The starting design is a 63-residue minibinder that sets two helices and a strand against a largely helical surface of a CHAT domain-containing protein from the Microgenomates group. All structures and effects described here are computed predictions, and none has been measured.

Target sequence: MNHKSLLITRPFYENPTNYLFWWSELLVKLAKEKGFEISDLKNKKVTRKEVEGRLKKMKPSLVVFNGHGDDNSIYGQDDEMLISIGFNDHLLIDKIIFARSCLSAKNLGKACVKLGTTSYIGYDEDFVFIFDIDYVSKPLLDKTARLFLEPSNQVVRSLLKGNLTSYANNSGKEMFLKNITSLLTSETTKEDSSILRYLVWDMKHQVCLGDQNAKI

Starting binder: MPKTMDELLDELNEVFYADETDAERAADLLRQLAEELGLEFEFEAWPLDGGRVRFSITIRRPA

Here is the predicted structure of the unmutated complex.
């Protein structure tokens, strides 16, 4: 049975979450083009109650989290806990997860896969990006943030196109690598070196846990 | 014995943390990373005045 359904969480309360909010708009648009049933939880709707309700009733095949996280938990609007190891992580059983949140693949993602989550793609350390303060009102025009957010978006774009989970993760890593190579010159500046270090960091720590050959 | 992608990225991180970037080592690490991802790698270099060298790295999907 083909079930094309997406649950996405997009908190909006500070510059980093606002960047993820707008860069995820591109993913919502693509999911609509691909005919997905979409539950797009935005702003004040990014609560544990709403997320749990959608996971139980809608049973989405793809879940995309944006926002803060730690090694055991994913957070929503104003740092409300959405999913935590040992509490409600069983709600992610039989689903493919992309968690654009710090650290959560380290412990939560592993626990989810042990419980029966199909695949958990995310970051087992901090997910870091640099943004230009002059573009905080227009995050999609920020070419510095694009270096980080376009590659992380590529994971979801690839999944929405029906690619396997390992292929989708590697497609994201490919874009990180292309960005690293494009910035590397014999005259690399110190500002570019900082960006390069963070691109290498995100590329390394983007992991695909669980089934490497699953697809939506 | 080929290095893993994680090992290559650790080495690349070390290159970018150094006071002076070792561009030749960075290019070789990028070549190995491209190979791990099944990508084509192309390296070009031109001499500049004063013994400096300009180089360009291109990574792309195979035709």
């Amino acid at each position: 049975m083909n079930h094309k359904s997406l649950l996405i969480t997009r908190p909006f309360y500070e510059n980093p979450t606002n960047y993820l909010f707008w860069w995820s708009e591109l993913l919502v648009k693509l999911a609509k083009e691909k005919g997905f049933e979409i539950s797009d939880l935005k702003n004040k709707k990014v609560t544990r109650k709403e997320v749990e309700g959608r996971l139980k009733k809608m049973k989405p095949s793809l879940v995309v989290f944006n926002g803060h996280g730690d090694d055991n938990s994913i957070y929503g609007q104003d740092d409300e806990m959405l999913i935590s190891i040992g509490f409600n992580d069983h709600l992610l059983i039989d689903k493919i997860i992309f968690a654009r949140s710090c650290l959560s693949a380290k412990n939560l993602g592993k626990a989810c896969v042990k419980l029966g989550t199909t695949s958990y793609i995310g970051y087992d350390e901090d997910f870091v990006f640099i943004f230009d303060i002059d573009y905080v009102s227009k995050p999609l025009l920020d070419k510095t943030a694009r270096l980080f957010l376009e590659p992380s978006n590529q994971v979801v774009r690839s999944l929405l196109k029906g690619n396997l989970t390992s292929y989708a993760n590697n497609s994201g890593k490919e874009m990180f690598l292309k960005n690293i190579t494009s910035l590397l010159t014999s005259e690399t500046t110190k500002e570019d070196s900082s960006i390069l270090r963070y691109l290498v960091w995100d590329m390394k720590h983007q992991v695909c846990l669980g089934d490497q050959n699953a697809k939506i | 014995m080929p290095k893993t992608m994680d090992e290559l990225l650790d080495e690349l991180n070390e290159v970018f943390y150094a006071d002076e970037t070792d561009a030749e080592r960075a290019a070789d690490l990028l070549r190995q990373l491209a190979e791990e991802l099944g990508l084509e790698f192309e390296f070009e270099a031109w001499p500049l005045d004063g013994g400096r060298v300009r180089f360009s790295i291109t990574i792309r999907r195979p035709a």

On the binder's first helix, L9 and L12 meet target V200, while F16 nestles among target I180, L184, L196 and V200. Binder L30 and L33 on the second helix, with I57 and I59 on the second strand, cover target L177 and T181. Salt bridges join binder D10 to target K204 and binder R61 to target E174.

## Mutant 1: L30R

L30R, in the binder's second helix, is predicted to impair binding severely. The original leucine rests against target T181, whereas the mutant cannot be placed reliably on the target. A long, charged side chain probably suits this largely nonpolar neighbourhood poorly.

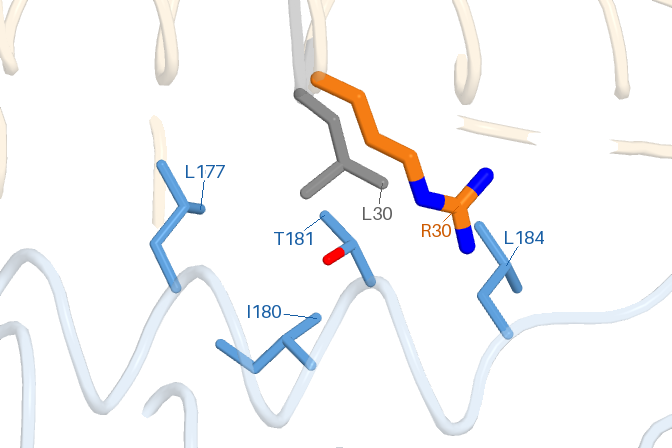
L30R laid onto the earlier pose, with the old side chain gray, the new one orange, and target L177, I180, T181 and L184 blue. The close-ups each come from a single predicted structure, whose polar contacts are dashed; a bond that most other predictions lack is treated as absent in the text.

## Mutant 2: L33F, L39R and R61K

Together, L33F, L39R and R61K are predicted to impair binding greatly. Beforehand, binder L33 touches target L177, and loop residues L39 and R61 both meet target E174. Although the new basic residues could in principle pair with that glutamate, no dependable complex emerges, and no single replacement can be blamed.

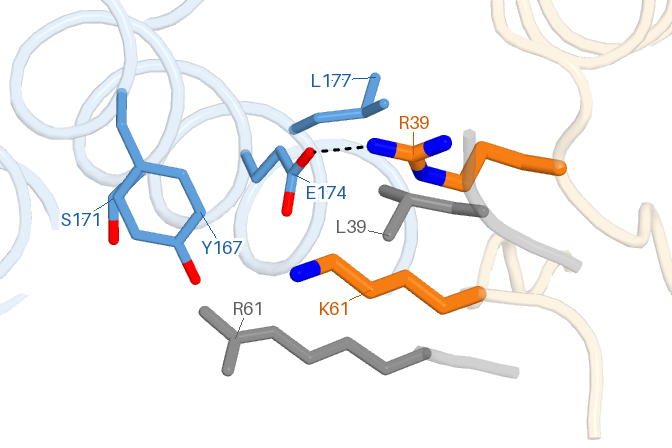
R61K and L39R beside target Y167, S171, E174 and L177.

## Mutant 3: N13L and L33F

Pairing N13L with L33F is predicted to impair binding. On the first helix, N13 only grazes target R197 and V200, while leucine lies against both and W201. Binder F33 keeps target L177 and reaches M203, which binder L9 gives up; binder L37 also leaves target N170. The added contacts may thus come at the expense of existing packing.

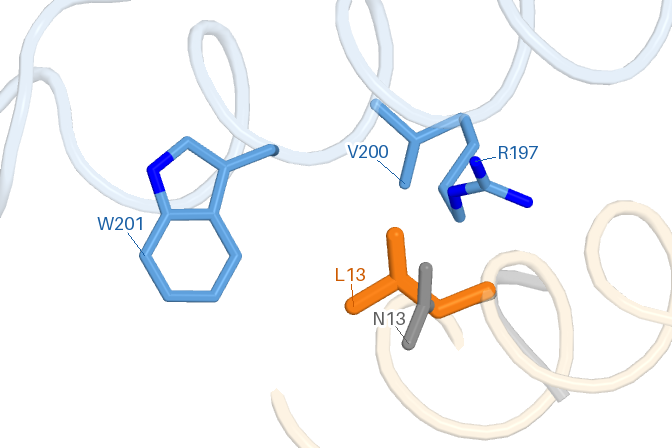
N13L with target R197, V200 and W201.

## Mutant 4: L12E

The first-helix replacement L12E is predicted to impair binding sharply. Leucine covers target V200, but with glutamate the binder finds no convincing position. The likely cost is that of pressing a carboxylate against a hydrocarbon side chain that cannot replace its surrounding water.

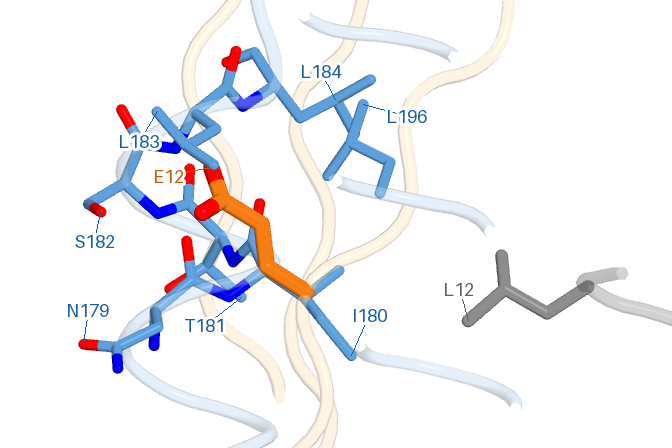
L12E superimposed on the earlier pose, near target I180, L184 and L196.

## Mutant 5: F16W and R61H

F16W with R61H is predicted to impair binding heavily. Binder F16 occupies the target's hydrophobic patch and R61 pairs with target E174; after the replacements, the binding mode is uncertain. Tryptophan may be too bulky, and the shorter, mostly neutral histidine is a poor salt-bridge partner, so either could be responsible.

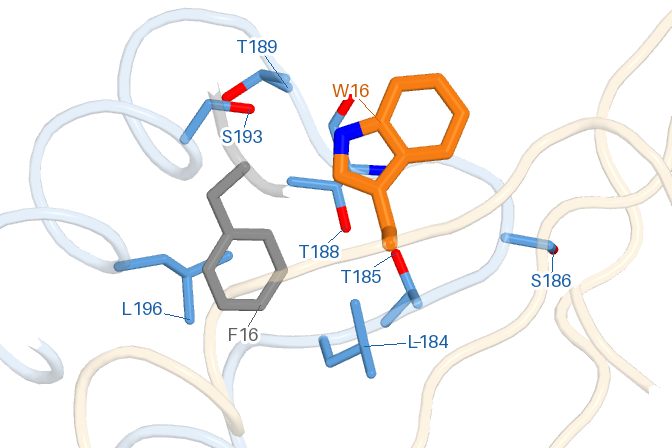
F16W laid onto the earlier pose, among target L184, T188, S193 and L196.

## Mutant 6: M5Q, T21I and F55L

Together, M5Q, T21I and F55L are predicted to improve binding, and this mutant becomes the running best. On the first helix, Q5 hydrogen-bonds to target K173, where methionine simply packed. In the binder's loop, I21 trades threonine's glancing contact with target S193 for packing against T188.

On the second strand, L55 merely brushes target T185, whereas F55 covered L184, T185 and S186. The gains plausibly outweigh this loss, but the individual effects are not separated.

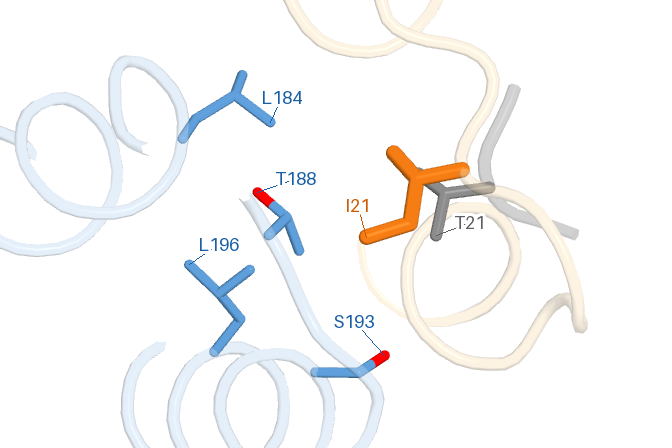
T21I near target L184, T188, S193 and L196.

## Mutant 7: L12F and L55I

Adding L12F and L55I to the running best is predicted to impair binding drastically. Binder L12 previously sits on target V200 and L55 skims target T185; the mutant has no trustworthy placement. An aromatic ring might crowd the helix contact, or the branching of isoleucine might alter the strand's fit.

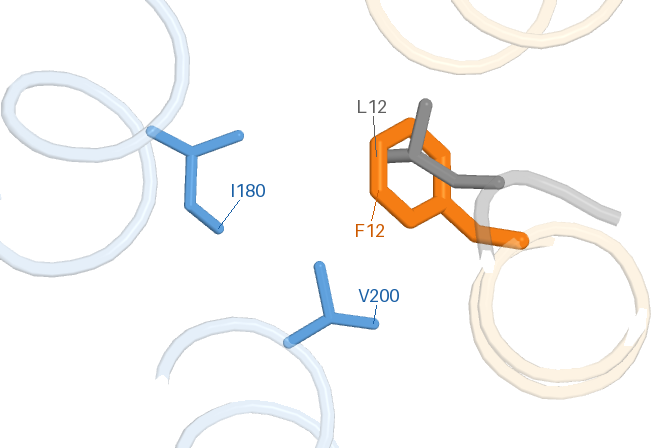
L12F beside target I180 and V200.

## Mutant 8: A34G

A34G, in the second helix, is predicted to impair binding. Alanine and glycine both scarcely reach target L177, so the local contact does not explain the result. Farther away, binder R61 loses its hydrogen bond to target Y167 and its packing against E174, perhaps because glycine loosens the helix and its surroundings.

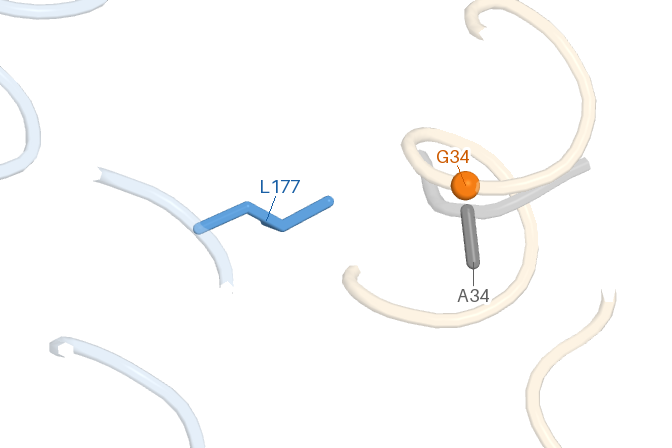
A34G next to target L177.

## Mutant 9: F16Y and L30M

The combination of F16Y and L30M is predicted to impair binding severely. Binder F16 lies against target I180, L196, R197 and V200, and L30 against T181, but the mutant yields no reliable arrangement. Burying tyrosine's hydroxyl may be costly, although the more flexible methionine could also contribute.

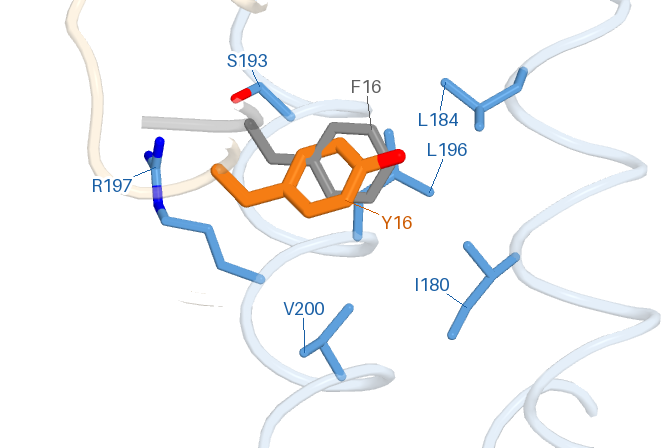
F16Y among target I180, L184, S193, L196, R197 and V200.

## Mutant 10: I57F

On the second strand, I57F is predicted to improve binding, and it is carried forward. Isoleucine touches target T181 and T185, while phenylalanine touches T181 and L184. Binder F16 and I21 also gain contact with target L184, although binder A26 loses it. The larger ring appears to help close a hydrophobic cluster around that leucine.

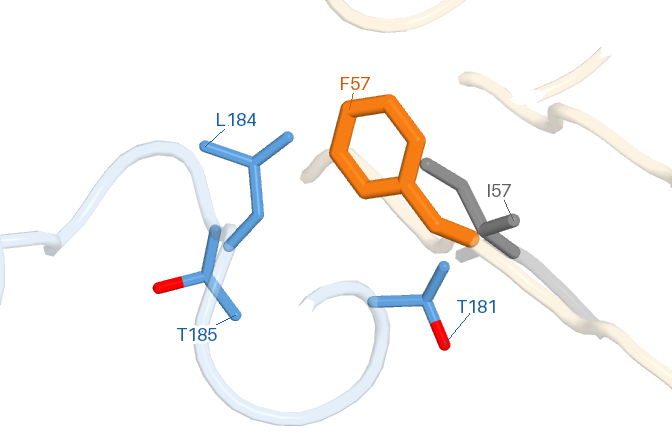
I57F with target T181, L184 and T185.

## Mutant 11: D10S

D10S is predicted to leave binding essentially unchanged, so the running best keeps D10. Serine gives up the first helix's salt bridge from this position to target K204, but binder D6, a turn away, forms one instead. This substitute pairing may explain the tolerance.

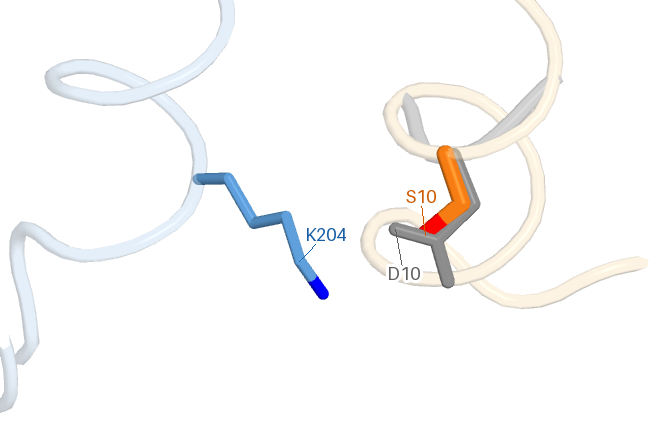
D10S beside target K204.

## Mutant 12: F16W, F57Y and I59Y

F16W, F57Y and I59Y are jointly predicted to impair binding greatly. In the running best, F16 fills the hydrophobic patch, F57 meets target T181 and L184, and I59 meets target L177 and T181. With all three enlarged, no credible complex is found. Overcrowding is plausible, and the F16W shared with mutant 5 is a suspect, though neither mutant isolates it.

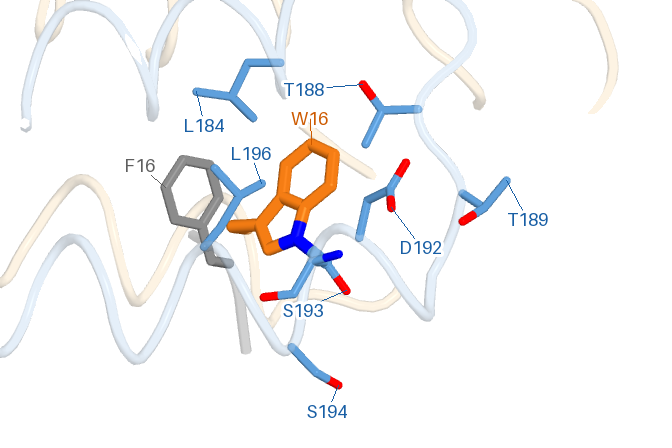
F16W near target L184, T188, S193 and L196.

## Mutant 13: Y17A and F57Y

Y17A with F57Y is predicted to improve binding, and both replacements enter the running best. On the first helix, A17 retains tyrosine's contact with target R197 and adds a backbone hydrogen bond to K190. On the strand, Y57 keeps target L184 and exchanges T181 for T185.

Binder N13 now hydrogen-bonds to target R197, which loses its bond to the backbone of binder F16, and binder I21 reaches target T189 and K190. Removing a bulky ring may let this region settle differently, but either replacement could drive the gain.

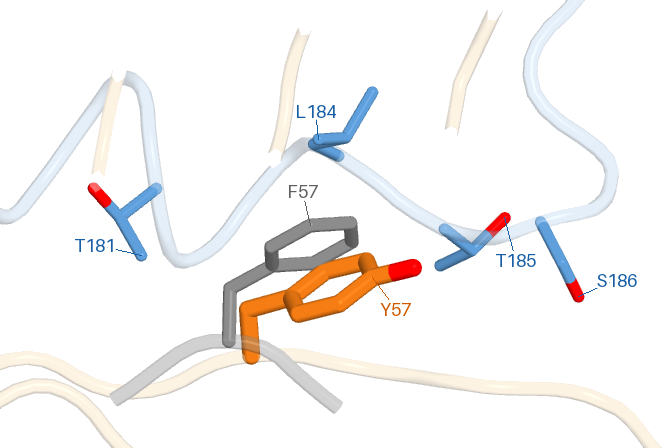
F57Y with target T181, L184, T185 and S186.

## Mutant 14: F16N and R54L

Introducing F16N and R54L is predicted to impair binding sharply. Binder N16 hydrogen-bonds to target S193 and still touches L196, but lacks phenylalanine's contacts with I180, L184, R197 and V200. On the strand, L54 fails to maintain arginine's contact with target T185. The new polar bonds seem unable to repay the lost packing.

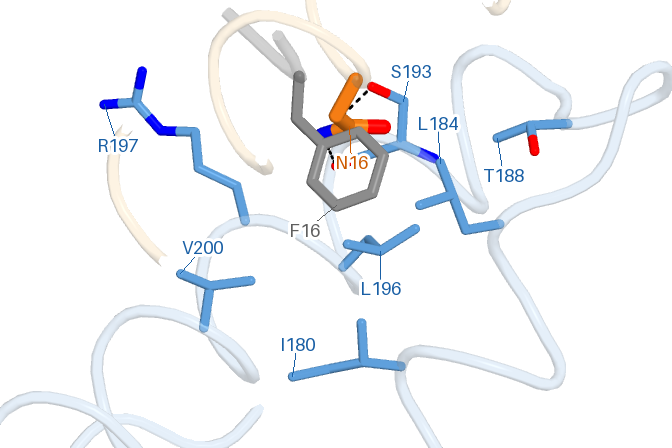
F16N among target I180, L184, S193, L196, R197 and V200.

## Mutant 15: V53A

The second-strand replacement V53A is predicted to impair binding heavily. Valine hardly contacts target S186, and alanine gains a backbone hydrogen bond to it, yet the whole binder shifts. Binder Q5 loses its bond to target K173, and binder L9 leaves target M203 and K204 for W201. Valine may therefore matter indirectly, by supporting the strand or the binder's fold.

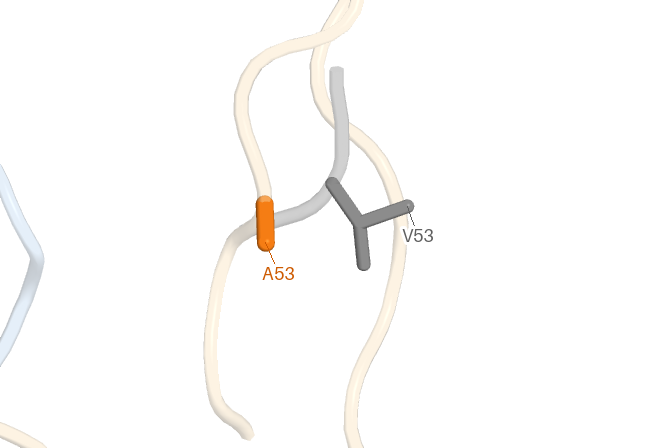
V53A, with the old binder laid onto the new pose.

## What the predictions favor

Mutant 13 is the best design overall and is predicted to bind far better than the start. It carries M5Q, Y17A, T21I, F55L and I57Y, the last reached through phenylalanine.

Final binder: MPKTQDELLDELNEVFAADEIDAERAADLLRQLAEELGLEFEFEAWPLDGGRVRLSYTIRRPA

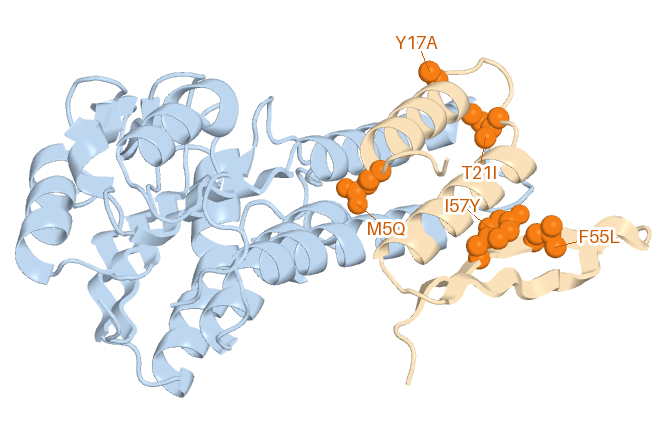
The final complex, with the target pale blue, the binder pale orange and side chains that differ from the start as orange spheres.

The predictions favor a closely fitted nonpolar centre. Binder F16 covers target I180, L184, L196 and V200, flanked by binder leucines 9, 12, 30 and 33 and by I59. At binder position 57, an aromatic ring reaching target L184 is preferred to isoleucine. Small A17 and hydrophobic I21 fit near target K190, although each arrived with other replacements.

Around this centre, the favored design pairs binder Q5 with target K173, binder N13 with target R197, and binder R61 with target E174, while its strand backbone bonds to target S186. An acidic residue at binder position 10 or 6 can serve target K204.

The predictions argue against charge at binder positions 12 and 30, glycine at 34 and alanine at 53. They also favor keeping phenylalanine at 16, since every mutant with a larger or more polar residue there, always alongside other replacements, is expected to bind far more weakly.